# Shaping a minibinder against the glycerol uptake operon antiterminator

A surface that mixes oily and charged side chains poses a chemical problem: covering the oily ones is favorable, but taking water away from the charges has a cost. The site on the glycerol uptake operon antiterminator regulatory protein from Bacillales was such a surface, and a 66-residue minibinder faced it with its first and third helices.

Target sequence: MSFEGQSILPAVRSMKDFDKMLKTSFQYGVFLDLHVGMLKSVFDYAKKEKRNMFLHLDLIHGLSSDEYATEYICQEIKPYGIISTKGSVIKKARQRGIYATQRIFVIDSSAMKRSIELIHKTDPDYIEVLPGVVPKIIREIGEKTGKPIFAGGLIDTVEEVEASLEAGATAITTSNLDLWKYYDRKNLNN

Starting binder: DDDDEEDREIMEQMRALVKILLRRAYARGNEERIRELEKLLEQVERYLDGGDGDFDEIFREVLKFL

Structure prediction before any mutation:
């Protein structure tokens, strides 16, 4: 099973929040809102702590989200995977053998159609769908692409998480600490 | 070339997303959020109309609302 049964991918926006993730049993997560100067040390730390972290390339301060930045990241930073809205980033990550997550925004039927076309062109390992609160959209993307789906954005309750998982999402990306606590296997008893 | 077309397509998606976020902000009466999103929509529109603007800066600003 993908992510060893982990239903939540902590979306980590600061090192303070990474320290909180380290107190959980989550093995996989996402770094975002970092700046270029901290990437090496942050990923060295994550590897020391045995965490498999995706890097959201679109939100790195000081680094353009393009194929050259992707080359650098794959060669020097070596994240578990990359997430991006940009198709050129996804194609480059695939060429370099790094897990590639295509981020898409599905706000109406036109966006759905264009997103499906993009996914066919870039052939990502994963899809991240935003906003992640619409189960119908998750189902349709899964049916039309056959790709595993991360659902993210605007998910605030256990009920919303469960609905997205039932619709076929592989995992929910969230920075909501209450959701981290609820889904943390360390807090789950027998 | 291909990068420019992709950037424009992404920015069109950002325009649509900002408009959705604006409708939600109006429905909730969030005056500060409305002002922020209206300013951001202007930046997106100027970019799409062939005006000045940094794609990466605008894109990151939109994503902060997610």
């Amino acid at each position: 099973m993908s992510f060893e049964g982990q239903s939540i991918l902590p979306a980590v926006r600061s090192m303070k929040d990474f320290d909180k993730m380290l107190k959980t049993s989550f093995q996989y997560g996402v770094f975002l809102d970092l700046h270029v100067g901290m990437l090496k040390s942050v990923f060295d730390y994550a590897k020391k702590e045995k965490r498999n972290m995706f890097l959201h390339l679109d939100l790195i301060h000081g680094l353009s989200s393009d194929e050259y930045a992707t080359e650098y990241i794959c060669q020097e930073i070596k994240p578990y995977g990359i997430i991006s809205t940009k198709g050129s980033v996804i194609k480059k990550a695939r060429q370099r053998g790094i897990y590639a997550t295509q981020r898409i925004f599905v706000i109406d039927s036109s966006a759905m159609k264009r997103s499906i076309e993009l996914i066919h062109k870039t052939d990502p390992d994963y899809i991240e769908v935003l906003p992640g609160v619409v189960p119908k959209i998750i189902r349709e993307i899964g049916e039309k692409t056959g790709k595993p789906i991360f659902a993210g954005g605007l998910i605030d309750t256990v009920e919303e998480v469960e609905a997205s998982l039932e619709a076929g999402a592989t995992a929910i990306t969230t920075s909501n600490l209450d959701l981290w606590k609820y889904y943390d296997r360390k807090n789950l008893n027998n | 070339d291909d990068d420019d077309e992709e950037d424009r397509e992404i920015m069109e998606q950002m325009r649509a997303l900002v408009k959705i976020l604006l409708r939600r902000a109006y429905a909730r009466g969030n005056e500060e959020r409305i002002r922020e999103l209206e300013k951001l929509l202007e930046q997106v529109e100027r970019y799409l109309d062939g005006g000045d603007g940094d794609f990466d800066e605008i894109f990151r600003e939109v994503l902060k609302f997610l």

All structures and outcomes here were computed rather than measured, and real binding may differ. Each trial mutated the running best, which was replaced only when a variant was predicted to be better.

## Helix 1 and the area around the target's Phe105

The first trial combined p.Glu9Asn, p.Leu17Phe and p.Arg60His, and the model said the interface was about as strong as before. Binder Asn9 still touched target Arg114 but lacked the charge for the former salt bridge. Binder Phe17 kept target Ile107 and traded Phe105 for Pro131 and Leu154, while binder His60 stayed against target Leu59 and added a hydrogen bond to the backbone of Asp58. Gains and losses may have cancelled, and the starting design remained the running best.

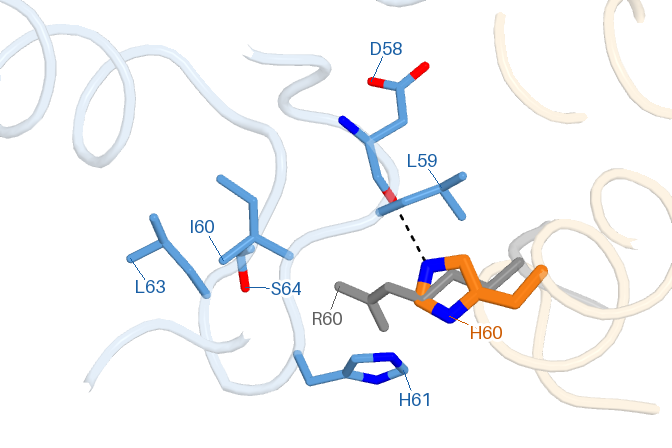
The p.Arg60His site near target Asp58 and Leu59, with the old side chain gray, the new one orange and target residues blue. Throughout, dashed lines are the polar contacts of just the one model drawn; a bond that most other predictions lack is treated as absent in the text.

Applied to this binder, p.Gln13Trp was predicted to be neutral. The glutamine in helix 1 had only grazed target Phe105 and Ile107, whereas tryptophan rested on Thr85 and Phe105. A large ring was apparently not enough in itself, and it was not kept.

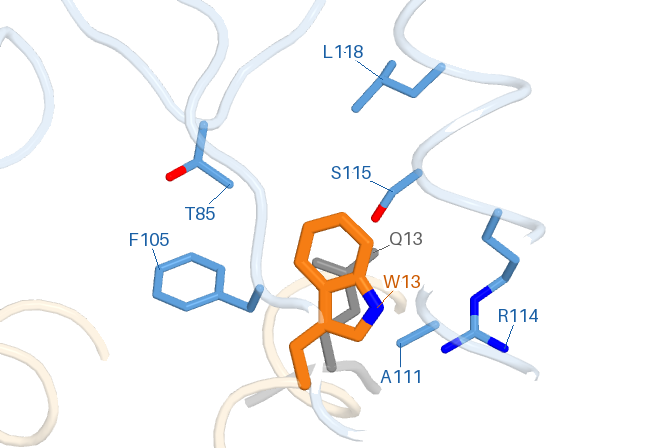
The p.Gln13Trp site with target Thr85, Phe105 and Arg114.

With p.Glu6Asp, the computed affinity stayed where it was. The shorter acid preserved a hydrogen bond to the backbone of target Gly87 but no longer lay against Lys86. Among other shifts, binder Asp3 gained a hydrogen bond to target Ser88, and binder Leu66 lost touch with target Leu130. The binder retained Glu6.

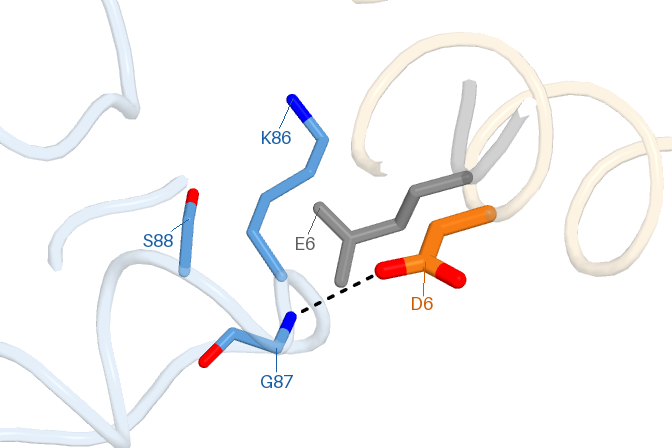
The p.Glu6Asp site beside target Lys86, Gly87 and Ser88.

Once p.Leu17Met was in place, the binder was predicted to bind more tightly. Leucine had contacted target Phe105 and Ile107; methionine kept Phe105 and exchanged Ile107 for Pro131 and Leu154. Its flexible, unbranched chain may have spanned this nonpolar patch better than the earlier phenylalanine, which had let go of Phe105. Binder Gln13 also settled against target Phe105 and hydrogen-bonded to the backbone of Ile107. This variant became the running best.

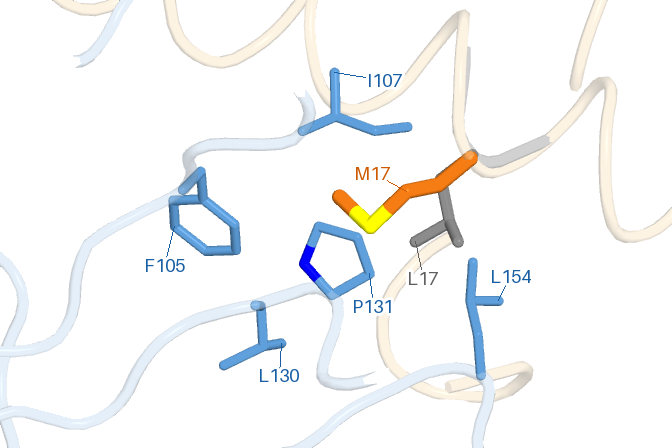
The p.Leu17Met site with target Phe105, Pro131 and Leu154, the old binder laid onto the new pose.

The model said p.Gln13Phe strengthened the interface. Phenylalanine gave up the glutamine's hydrogen bond but kept contact with target Phe105 and Ile107 and extended to Leu130 and Pro131. Burying this wider hydrophobic surface probably outweighed both the lost bond and the separation of binder Ala16 from target Ile107. Tryptophan had not reached Leu130 or Pro131, although it was tried before the binder had Met17. Phe13 was carried forward.

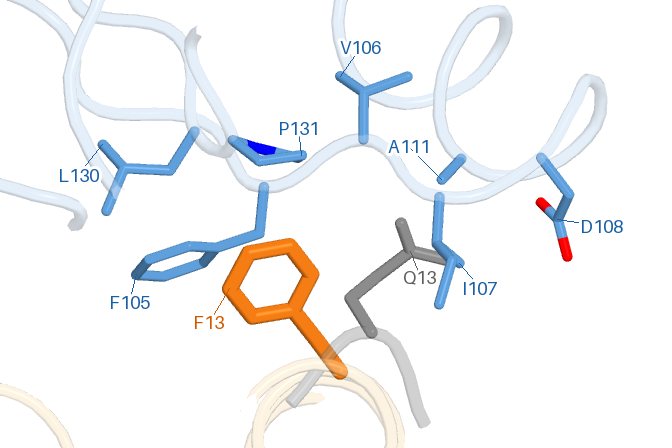
The p.Gln13Phe site among target Phe105, Ile107, Leu130 and Pro131.

## The polar rim and the hydrophobic patch

Applied together, p.Glu9Gln, p.Arg28Asn and p.Lys64Gln were predicted to be neutral for binding. In helix 1, Gln9 replaced a salt bridge to target Arg114 with a hydrogen bond and packing, and Asn28 lost the arginine's salt bridge to target Asp156. In helix 3, Gln64 kept a backbone hydrogen bond to target Arg13 and added a hydrogen bond to Asp33. Their separate effects could not be resolved, and none was retained.

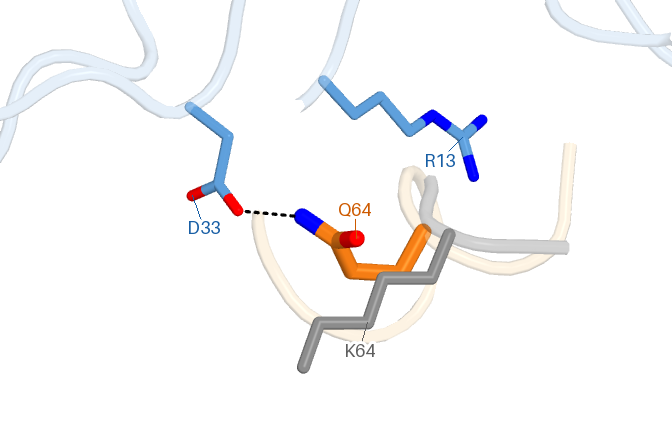
The p.Lys64Gln site with target Arg13 and Asp33.

With p.Ala16Arg, the expected affinity hardly moved. Alanine had just brushed target Ile107, and the longer arginine lay against it. That contact may have been too modest to repay the ordering of a flexible side chain, and the running best stood.

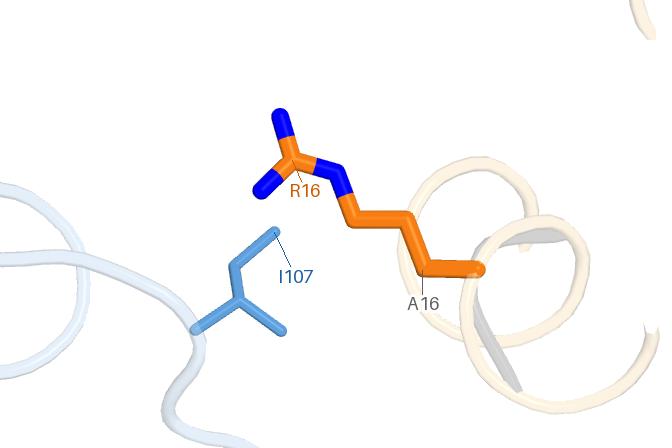
The p.Ala16Arg site next to target Ile107.

Once p.Leu21Trp was introduced, the binder was predicted to bind far more loosely. The leucine in helix 1 had sat against target Leu154, but the model could not place the tryptophan variant reliably, so its contacts could not be read. The bulky ring plausibly did not fit, and Leu21 stayed.

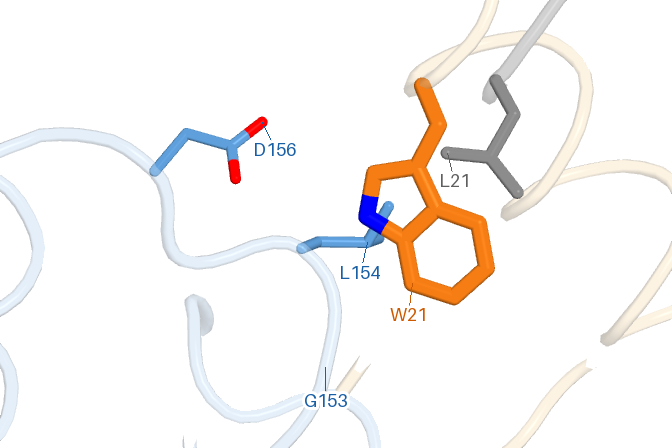
The p.Leu21Trp site with target Gly153, Leu154 and Asp156.

According to the model, p.Phe13Ile weakened the interface. Isoleucine still touched target Phe105 and Ile107 but fell short of Leu130 and Pro131. At the binder's tail, Leu66 gained contact with target Gly153 while losing its backbone hydrogen bond to Leu154. Both side chains at position 13 were hydrophobic, which suggested that reach and shape mattered. The phenylalanine was kept.

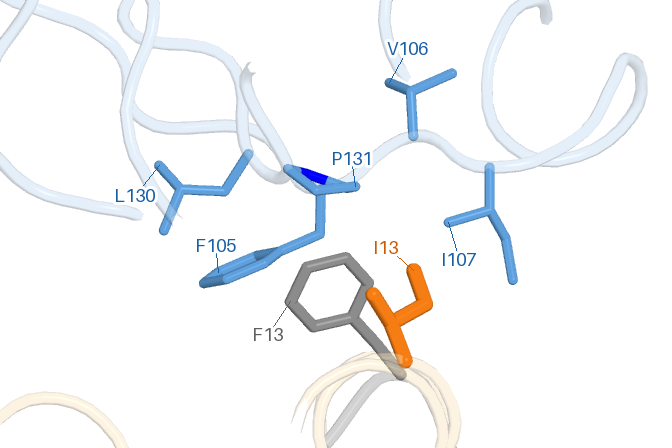
The p.Phe13Ile site among target Phe105, Ile107, Leu130 and Pro131.

## Helix 3 and the middle of helix 1

Applied to the running best, p.Leu63Asp was predicted to be beneficial. In that design, the leucine in helix 3 had engaged the target only through a backbone hydrogen bond to Arg13. Aspartate preserved this bond, formed salt bridges with target Arg13 and Arg103, and touched Leu59. A carboxylate likely suited the two positive charges as a hydrocarbon could not. Asp63 joined the running best.

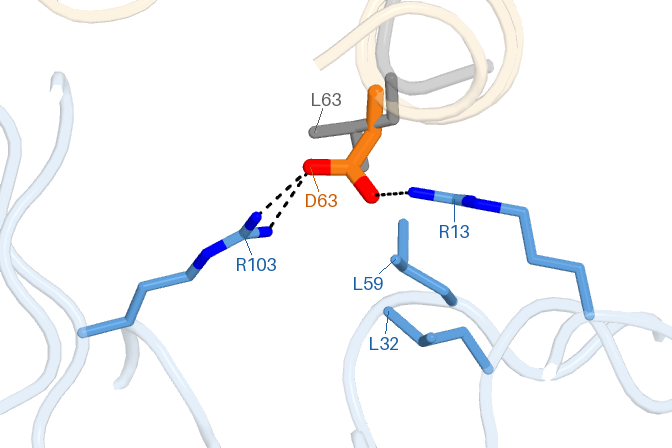
The p.Leu63Asp site with target Arg13, Leu59 and Arg103.

With p.Lys64Tyr, the modelled affinity held steady. Lysine had made only glancing contact with target Arg13 and Asp33, while tyrosine leaned on Arg13. Binder Arg60 meanwhile lost contact with target His61, perhaps offsetting any gain, and the mutation was dropped.

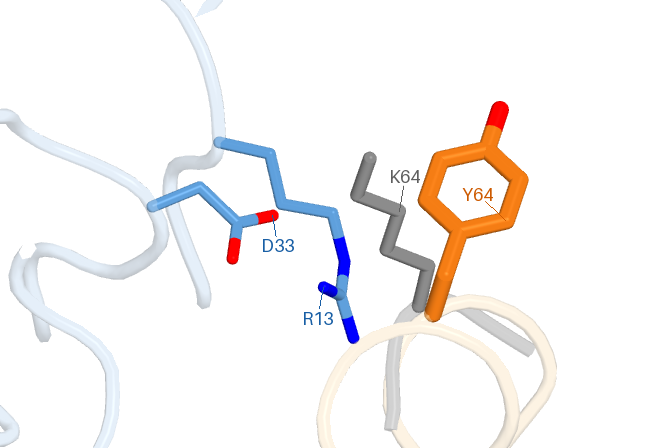
The p.Lys64Tyr site beside target Arg13 and Asp33.

Once p.Ile20Val was made, the binder was expected to bind as before. Both branched side chains reached target Leu154 from helix 1, so isoleucine's extra carbon seemed dispensable. The running best was unchanged.

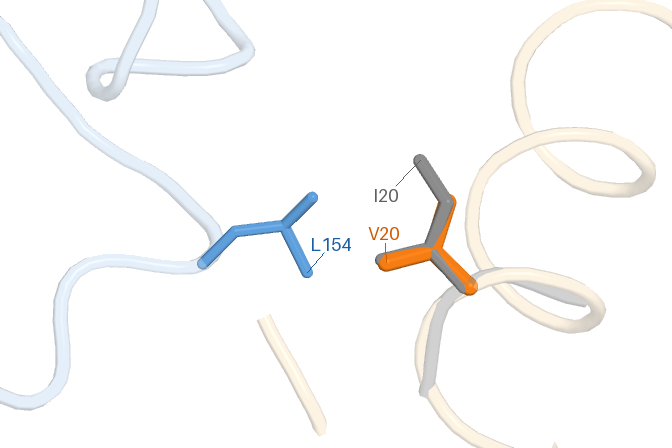
The p.Ile20Val site next to target Leu154.

The model said that p.Ala16Val, p.Ile20Val and p.Phe59Tyr together strengthened the interface. Binder Val16 skimmed target Ile107, where alanine by then had no lasting contact, and binder Val20 stayed on target Leu154. In helix 3, Tyr59 preserved the ring's packing against target Leu59 and Phe105 and added a hydrogen bond to Arg103. The new hydroxyl offered a plausible explanation, especially as p.Ile20Val alone had been neutral, but no trial separated it from the two valines. All three mutations were carried forward.

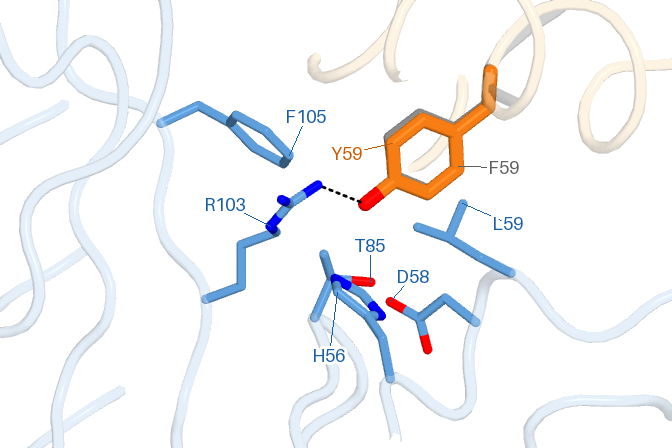
The p.Phe59Tyr site with target Leu59, Arg103 and Phe105.

## The amino terminus and the margins of helix 1

Applied to this binder, p.Asp1Ser was predicted to be neutral. Neither residue made lasting contact with the target from the opening loop, so there was little for the change to affect. Asp1 remained.

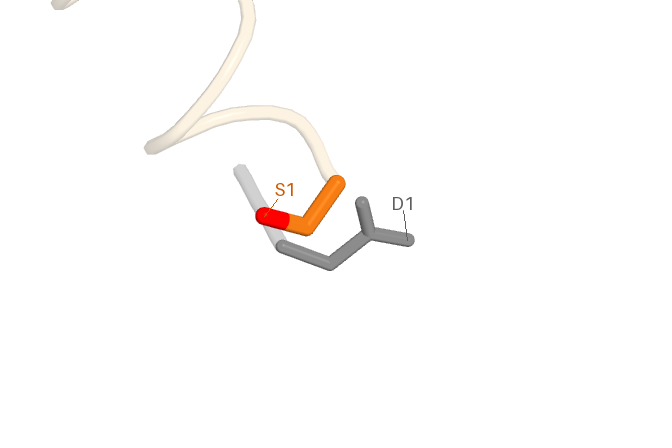
The p.Asp1Ser site, with no target residue near enough to be drawn.

With p.Glu6His, the predicted affinity stayed about level. Glutamate had scarcely reached target Lys86 in the running best, whereas histidine lay against Thr85 and Lys86 and hydrogen-bonded to Thr85. These added contacts did not explain the flat result, and the mutation was set aside.

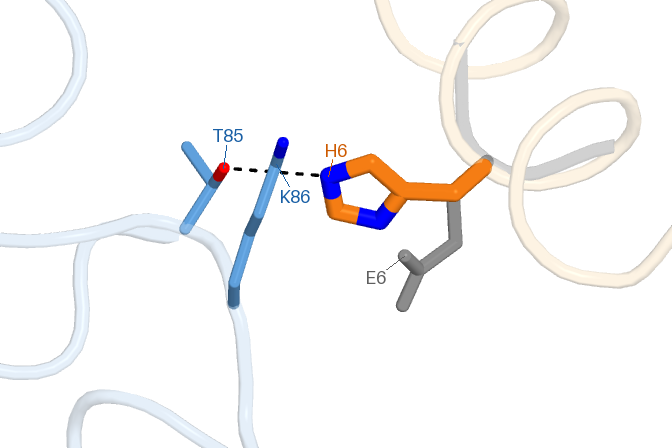
The p.Glu6His site beside target Thr85 and Lys86.

Once p.Leu22Ile was introduced, the binder was computed to hold the target much as before. Neither isomer engaged the target steadily from this helix 1 position. Binder Tyr59 picked up a contact with target Asp58 without evident benefit, and Leu22 was retained.

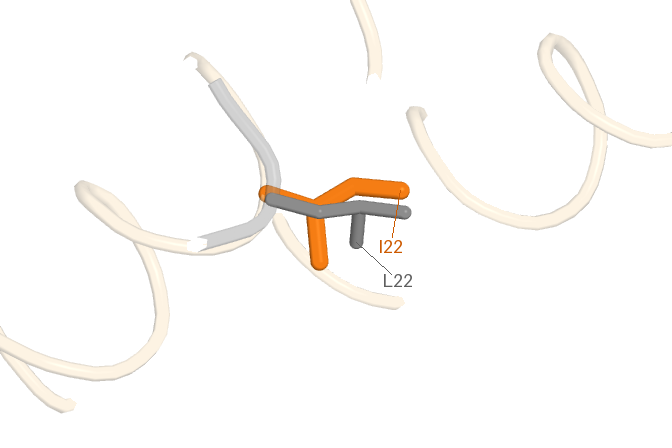
The p.Leu22Ile site, with no target residue within drawing range.

## The interface as a whole

The overall best design carried p.Gln13Phe, p.Ala16Val, p.Leu17Met, p.Ile20Val, p.Phe59Tyr and p.Leu63Asp. It was predicted to be far better than the start, and its interface was modelled with confidence.

Final binder: DDDDEEDREIMEFMRVMVKVLLRRAYARGNEERIRELEKLLEQVERYLDGGDGDFDEIYREVDKFL

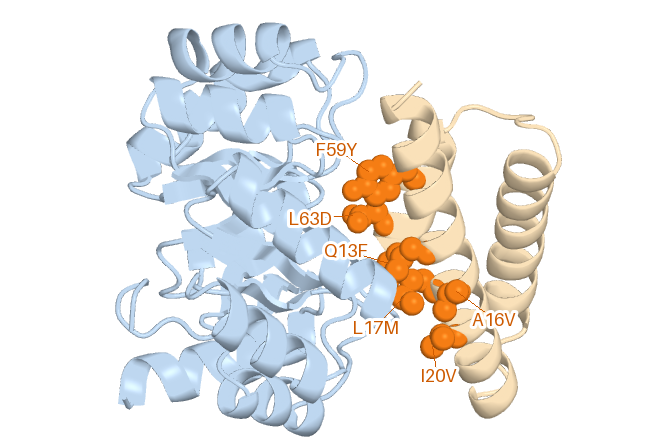
The whole final complex, with the target pale blue, the binder pale orange and the side chains that differ from the start as orange spheres.

The predictions favored a hydrophobic face on helix 1 fitted to target Phe105, Ile107, Leu130, Pro131 and Leu154. This meant a phenyl ring at binder position 13 and a flexible methionine at 17, supported by Ile10, Met14, Leu21 and either valine or isoleucine at 20.

On helix 3, they favored polar partners for the target's arginines: an acid at position 63 for Arg13 and Arg103 and, less certainly, a tyrosine at 59 that combined packing with a hydrogen bond. Around this core, binder Asp7, Glu9 and Lys64 paired with target Lys86, Arg114 and Asp33, respectively. Binder Arg24 and Arg28 met target Asp156, and binder Leu66 bonded to the backbone of target Leu154, although the individual worth of these contacts was not established.

The predictions argued against shortening binder Phe13 to isoleucine, and strongly against enlarging Leu21 to tryptophan. They gave little reward for extra rim contacts at positions 6 and 64, or for mutations at positions that did not touch the target.